Q: The target is a RimI-like ribosomal protein S18 acetylase from Burkholderia, possibly a single domain of it: MSGISIRSANIDDAQAIADFHVKVWRHTYRDLAPAQAHAVLDERYRGKRWQEKLASNDGDQLVLIAQTDDRIVGIGAAGAPSEPIFDGRGEIKFLYVDPEFKRRGIGRKLLAQLATHLRRLRYQGAALSVVNGNASAIAFYEALNARFAGEYVDAGPIWRSYNIVMVWDDLANLI

The starting design is a 63-residue minibinder: SLEERAEKLVEAAVAYLAKTYGLTPEQREILIERFREWLRDYAGYSEEGIEIFKRSVKKLARQ

Predicted structure:
């Protein structure tokens, strides 16, 4: 992790996070998401969305940036569960690492800090959804001892993705 | 009709999202078509379908 720091995001980071998010999202889902989703979910759309998220007074929310001196190379976010299928666990809402910076422990370090945050808030476990077909993400979570806990189809309407739910019942496994 | 009411809701939802997120005319047309497909194929032209649509648009705007 030489030369890479992790810090909390603030409102002034919104557009930089959005630009990074679009870049890694398009790479990750290039063979999975419909062309229409790629067209609508652009830097301007995500910039406004990140402004809203970072301006929010959601007390459970944490947004982390992994960065070099020059640019963002990873993002992570956690907060309150957004779906009943998460069964009251804290949710890992985003975890993306720049493909050029993978295999350097960035994802693991982001996830550990998010889990520490959820534990501080008294969550007993963590949950996330991952798009079915995102094999590298599924393998990463399995290597960290997540277990399959169900599946659902996103309501859409932009993209009705098939998601699997992966969970940890003990946050100590992530910290 | 319920179909006419549903079409007006699609137009209103897309106009709101376009204003809020600065959508281009091309992105607006994409959303109109996706919302129409969603109503037709998933939610349905019923009171229940219209309520499901409203909740889904509200969720999308807050995600």
């Amino acid at each position: 992790m030489s030369g890479i720091s992790i810090r909390s995001a603030n409102i002034d980071d919104a557009q930089a996070i959005a630009d990074f998010h679009v870049k890694v999202w398009r790479h990750t889902y290039r063979d999975l998401a419909p062309a229409q989703a790629h067209a609508v979910l652009d830097e301007r759309y995500r910039g406004k969305r990140w402004q809203e998220k970072l301006a929010s007074n959601d007390g459970d929310q944490l947004v982390l940036i992994a960065q070099t001196d020059d640019r963002i190379v990873g993002i992570g976010a956690a907060g309150a569960p957004s779906e009943p299928i998460f069964d009251g666990r804290g949710e890992i809402k985003f975890l993306y690492v720049d493909p050029e910076f993978k295999r350097r422990g960035i994802g693991r370090k982001l996830l550990a800090q998010l889990a520490t945050h959820l534990r501080r808030l008294r969550y007993q476990g963590a949950a996330l959804s991952v798009v079915n077909g995102n094999a590298s993400a599924i393998a990463f979570y399995e290597a960290l001892n997540a277990r399959f806990a169900g599946e659902y189809v996103d309501a859409g309407p932009i993209w009705r993705s098939y998601n699997i739910v992966m969970v940890w019942d003990d946050l100590a496994n992530l910290i | 009709s319920l179909e006419e009411r549903a079409e007006k809701l699609v137009e209103a939802a897309v106009a709101y999202l376009a204003k809020t997120y600065g959508l281009t005319p091309e992105q607006r047309e994409i959303l109109i078509e996706r919302f129409r497909e969603w109503l037709r194929d998933y939610a349905g032209y019923s009171e229940e379908g219209i309520e499901i649509f409203k909740r889904s648009v509200k969720k999308l705007a807050r995600q």

How does it sit?

A: All structures and outcomes here are computed, with each change judged from a predicted interface rather than an experiment. The binder's Y21, on helix 1, lies against target Y45, K48, R49 and E52. Along helix 2, Q27 hydrogen-bonds to target A39 and D42, I30 and L31 cover target V40, and R34, F35, W38 and Y42 meet the target loop from A155 to R160. Binder K59 pairs with target E83, and the tail's backbone hydrogen-bonds to target R49 and K53.

Q: The first trial is I32L/L60F. I32 has no steady target contact, while L60, in the tail, rests on target P157 and I158. What happens?

A: The pair outperforms the start in silico and becomes the parent sequence. L32 stays out of contact, but F60 also reaches target Y45. The larger ring may help, though neither replacement is isolated.

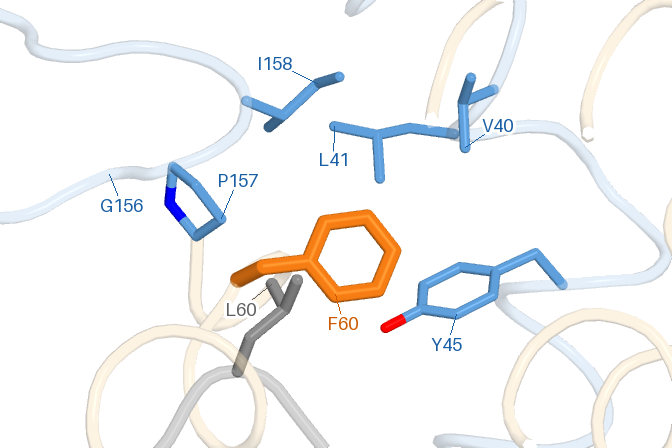
L60F beside target Y45, P157 and I158, with the old side chain gray, the new one orange and the target blue. These views use one predicted model apiece and draw its polar contacts as dashes; the text counts only contacts that most of the models share.

Q: And F35L/F60M, where F35 leans on target P157 and F60 spans target Y45, P157 and I158?

A: This is predicted to impair binding. L35 keeps its contact, but M60 meets target Y45 through a backbone hydrogen bond instead of packing, and binder L31 and R34 lose contacts. Removing both rings probably loosens the fit.

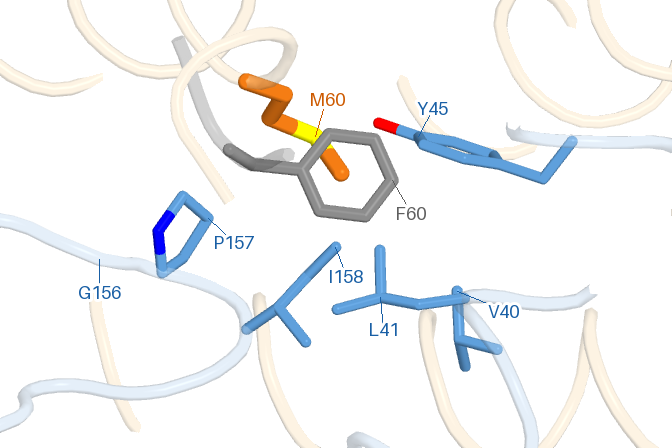
F60M near target Y45, P157 and I158.

Q: Binder Q27 hydrogen-bonds to the target's A39 backbone and D42, and touches V40. What does Q27N do?

A: Predicted binding is essentially unchanged, so the parent sequence stays. The shorter amide makes the same contacts.

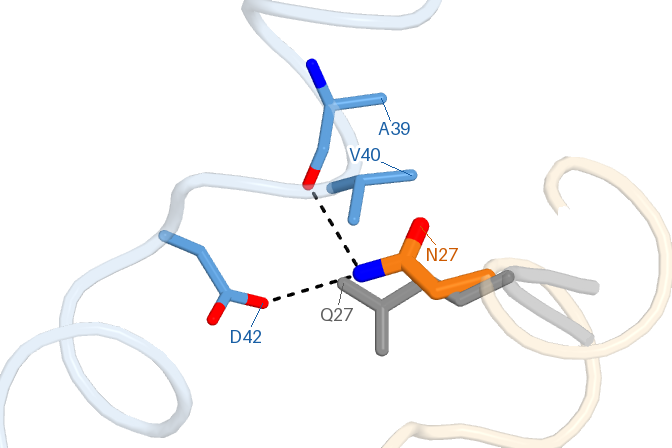
Q27N with target A39, V40 and D42.

Q: Y21Q/Q27H alters that same glutamine and the tyrosine that lies along target Y45, K48 and R49 and hydrogen-bonds to E52. How does it fare?

A: It underperforms badly in silico, and the binder cannot be placed reliably. Losing the ring, a broad surface for the target's long side chains, is a plausible cause, but H27 may contribute.

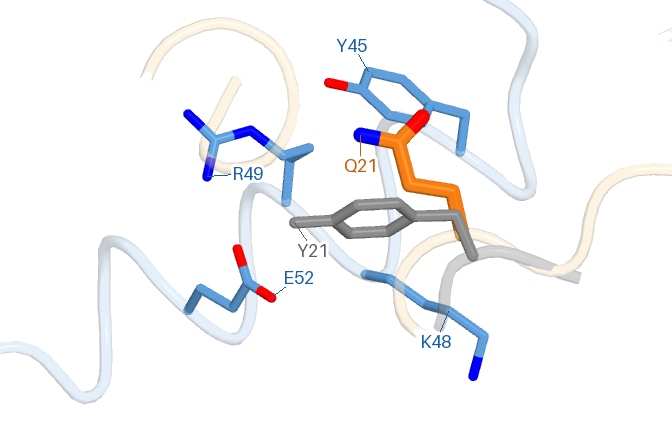
Y21Q, laid onto the earlier pose, with target Y45, K48, R49 and E52.

Q: The binder's last residue only grazes target R46, F94 and D154. What about Q63L?

A: It makes no real difference in silico and is not kept. L63 finds no steady partner, and there was apparently little to lose.

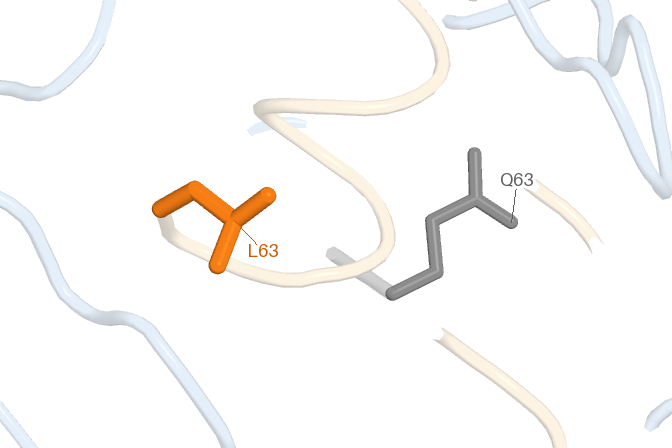
Q63L, with the old binder laid onto the new pose and no target residue near enough to draw.

Q: Next is R34V. The arginine touches target Q36 and I158 and hydrogen-bonds to the latter's backbone.

A: The replacement is predicted to improve binding and is carried forward. V34 gives up the hydrogen bond but retains both neighbors. A compact, nonpolar side chain probably suits target I158 better than a long, charged one.

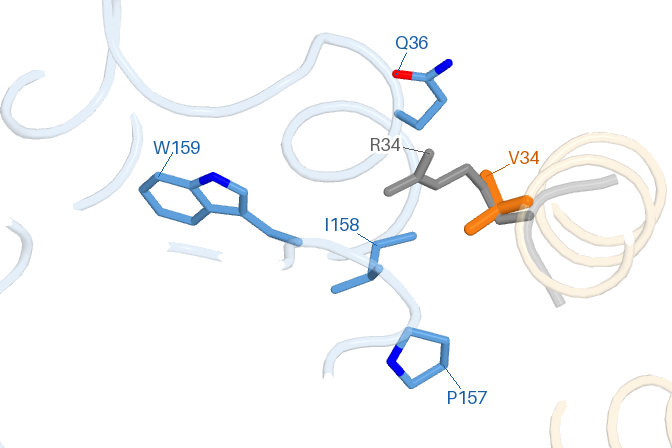
R34V among target Q36, P157, I158 and W159.

Q: V34A/R62Y changes that valine, between target Q36 and I158, and an arginine that brushes target K53. What follows?

A: The variant underperforms the parent sequence in silico. A34 hardly reaches the target, while Y62 makes a backbone hydrogen bond to target R49. Alanine is probably too small, though the tyrosine could share responsibility.

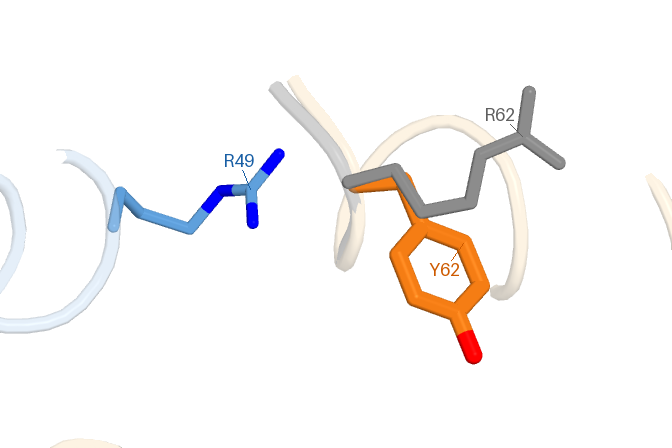
R62Y beside target R49.

Q: What of V34H/F35Y, at the neighbors covering target Q36, I158 and P157?

A: It is predicted to impair binding severely, and no dependable pose emerges. Added bulk and polarity may both be unwelcome on this largely nonpolar patch, but the two replacements cannot be separated.

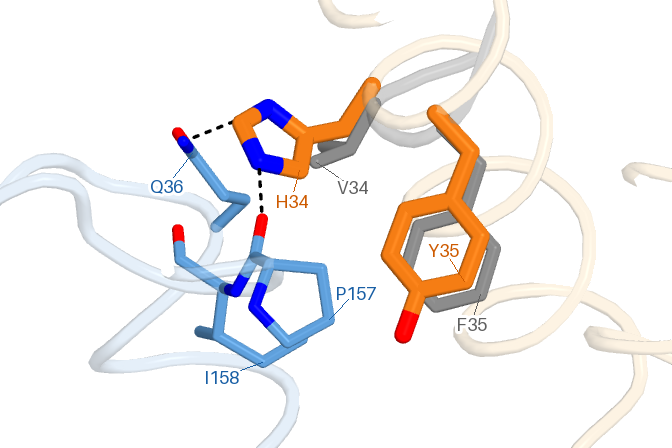
V34H/F35Y with target Q36, P157 and I158.

Q: In the parent sequence, F60 contacts target V40, Y45, P157 and I158, and R62 skims target K53. How does F60L/R62D do?

A: It outperforms in silico, and both replacements are kept. L60 retreats to target Y45, touching it and adding a backbone hydrogen bond, while D62 forms salt bridges with target R49 and K53. Putting a negative charge beside these positive residues likely outweighs the lost packing.

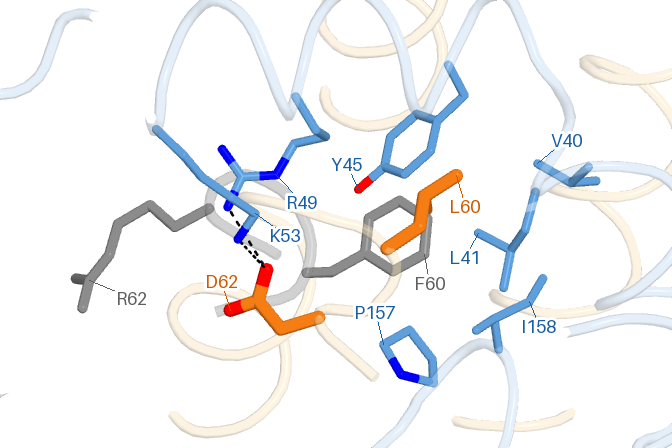
F60L/R62D near target Y45, R49, K53 and I158.

Q: Now E26A/Q63H. E26 has no steady partner, while Q63 now touches target W159 and hydrogen-bonds to target H21, R46 and S161.

A: Predicted binding stays level, and neither is adopted. A26 remains free. H63 keeps target R46 and W159, loses S161 and trades H21 for W25, perhaps a roughly even exchange.

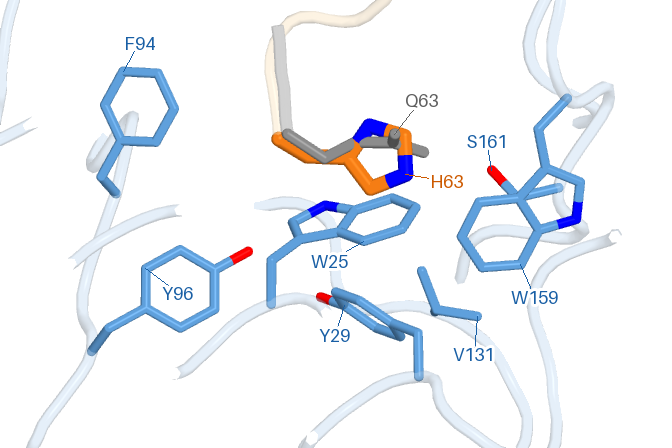
Q63H near target W25, F94, W159 and S161.

Q: T20R/Q63H pairs that same tail replacement with one at a threonine just within reach of target K48 and E52. Where does it land?

A: It ties with the parent sequence in silico and is set aside. R20 forms a salt bridge with target E52, H63 behaves as before, and binder A61 loses its backbone bond to target Y45. Gains and losses may cancel.

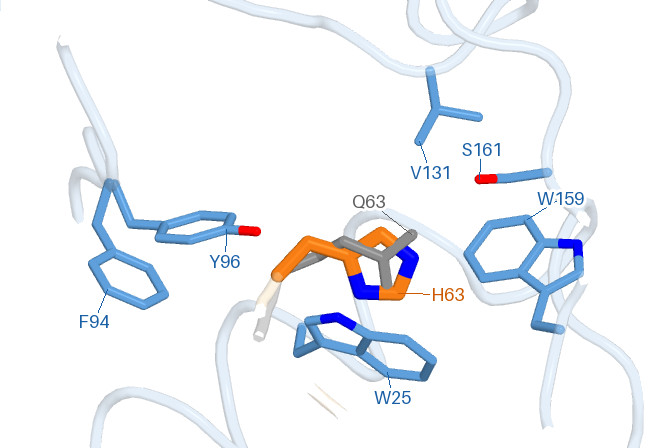
Q63H with target W25, Y96, W159 and S161.

Q: And T20R/A61G, with T20 at the edge of target K48 and E52, and the A61 backbone bonded to target Y45?

A: This pair is predicted to improve binding and becomes the parent sequence. R20 again pairs with target E52, and the G61 backbone bonds to target R46. Binder L23 gains target Y45, and Q63 reaches the target's W159 backbone. Glycine's flexibility may let the tail settle, although it is never tested alone.

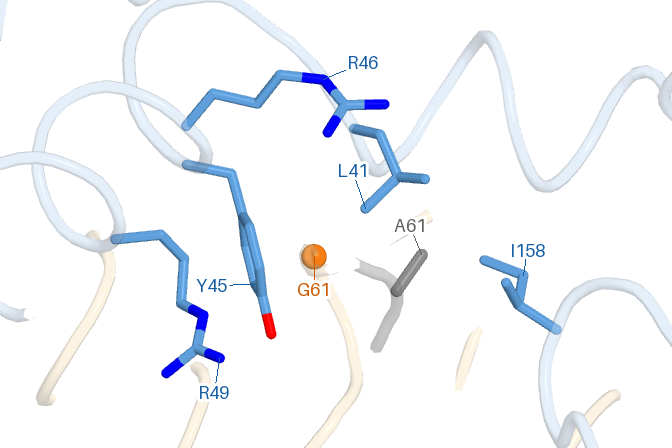
A61G near target Y45, R46 and R49.

Q: F35 rests on target P157, and K58, on helix 3, grazes target R49. What does F35W/K58S bring?

A: It underperforms in silico. W35 still meets the proline and S58 gains a backbone bond to target R49, but the new L23 and Q63 contacts disappear. The larger ring may nudge the binder aside.

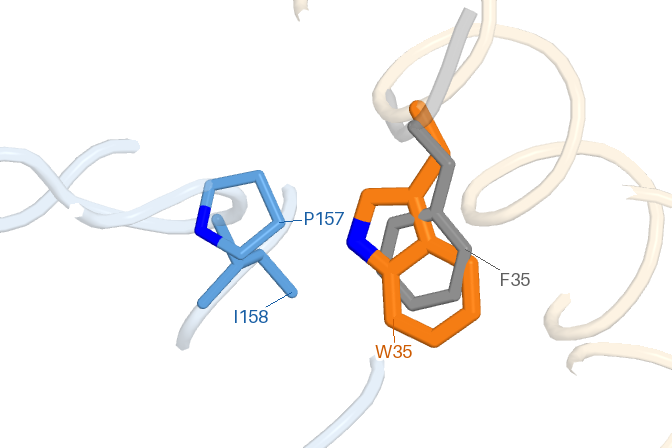
F35W against target P157 and I158.

Q: Consider L60M/Q63H. L60 touches target Y45 and I158, with backbone bonds to Y45 and R49; Q63 engages target W25, R46, W159 and S161.

A: Predicted binding holds steady, and the parent sequence stands. M60 preserves the packing, while H63 retains only the bond to target W25. The tail's last side chain seems to matter little.

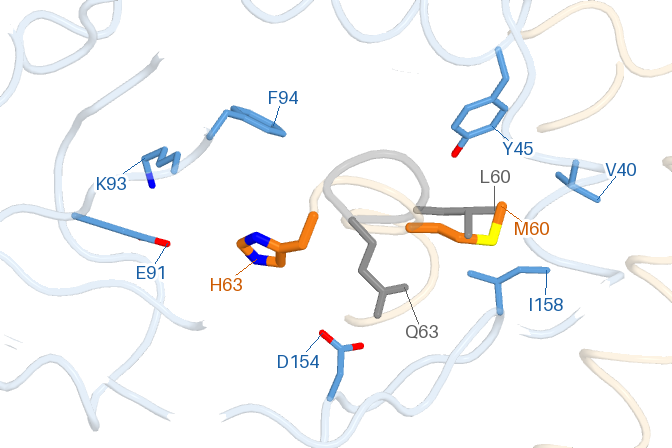
L60M/Q63H near target Y45, F94, D154 and I158.

Q: R20T/Q63H changes that glutamine again, along with the arginine paired with target E52. The result?

A: The two designs are comparable in silico, so nothing is carried forward. T20 only skims target K48 and E52, and H63 holds just target W25. The salt bridge therefore looks dispensable.

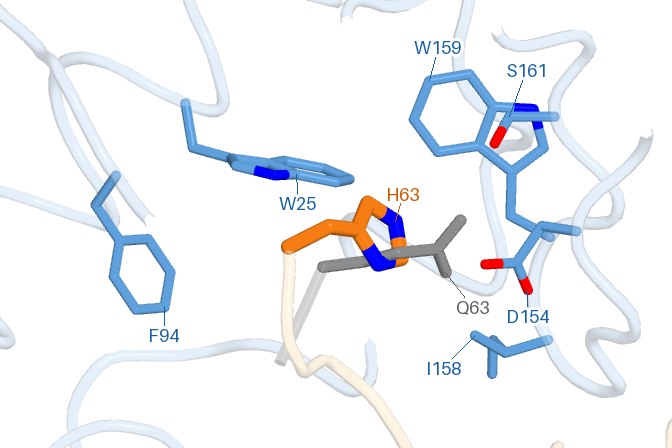
Q63H near target W25, D154, W159 and S161.

Q: What about R20Y/Q63H, at the same two positions?

A: That is predicted to impair binding. Y20 lies against target K48 and E52 and hydrogen-bonds to the latter, while binder Y21 loses its hold on that glutamate. H63 bonds to target H21 and W25. Only position 20 differs from the previous trial, suggesting that the new tyrosine competes with its neighbor.

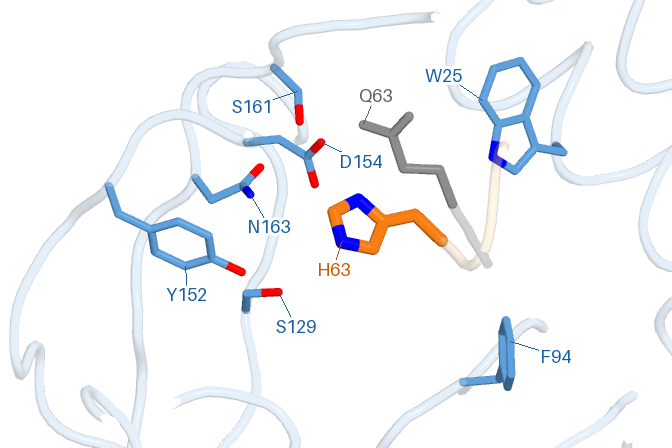
Q63H near target W25, F94, D154 and S161.

Q: In Q27H/L31A, both original residues touch target V40, and Q27 also hydrogen-bonds to target A39 and D42. How does it compare?

A: It underperforms the parent sequence in silico. H27 keeps the bond to the target's A39 backbone but merely touches D42, and A31 loses contact. Either the missing hydrogen bond or the reduced nonpolar cover could be responsible.

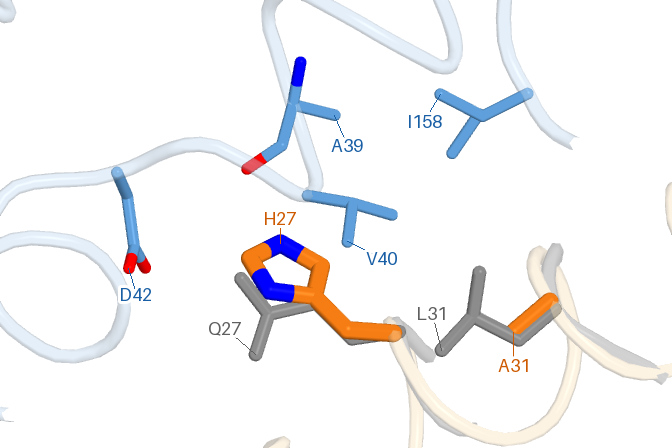
Q27H/L31A with target A39, V40 and D42.

Q: R20K/V34M replaces the partner of target E52 and the valine between target Q36 and I158. What is the outcome?

A: The change is predicted to impair binding. K20 and M34 keep the same partners, so the contacts explain little. Methionine may fit less snugly than valine, but that is uncertain.

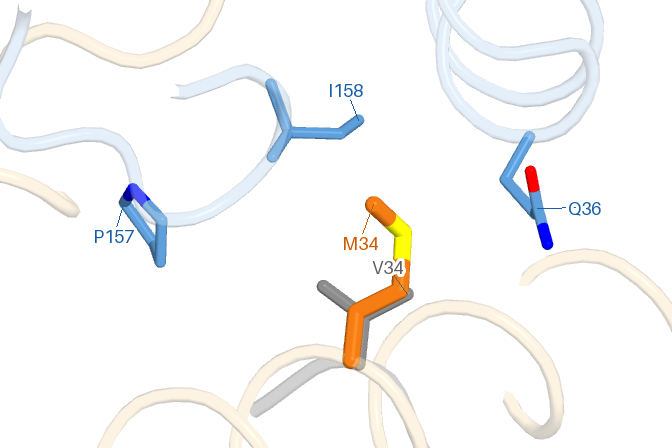
V34M near target Q36, P157 and I158.

Q: Which design comes out best overall?

A: The one carrying T20R/I32L/R34V/A61G/R62D, with leucine restored at 60. It far outperforms the start in silico, and its interface is confidently predicted.

Its sequence is: SLEERAEKLVEAAVAYLAKRYGLTPEQREILLEVFREWLRDYAGYSEEGIEIFKRSVKKLGDQ

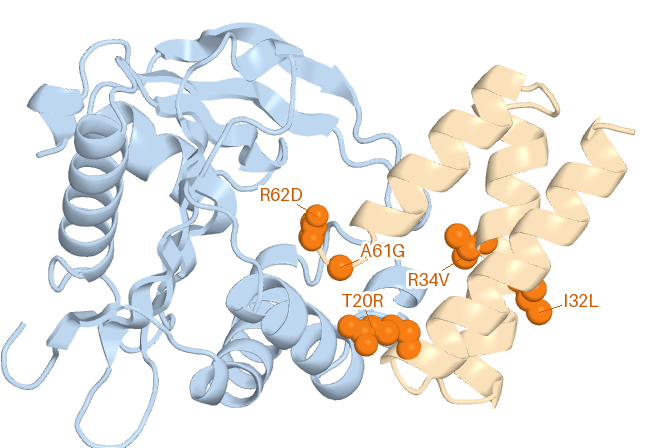
The final complex, with the target pale blue, the binder pale orange and side chains that differ from the start as orange spheres.

Q: What does this target want from a binder?

A: The predictions favor nonpolar cover for target V40, P157 and I158: binder I30 and L31, a compact valine at 34 and phenylalanine at 35. Binder W38 and Y42 meet target R160, and K59 pairs with target E83, though these go untested. Binder Y21 lies across the target helix from Y45 to E52, and an amide of either length at 27 serves target A39 and D42.

In the tail, the favored combination is a nonpolar residue at 60, glycine at 61 and an acid at 62 facing target R49 and K53. Position 63 is tolerant, and the salt bridge from 20 appears optional.

The predictions argue against tyrosine at 20. They also disfavor losing Y21, shrinking L31, histidine at 27 and moving away from V34 or F35, although that evidence comes from paired replacements.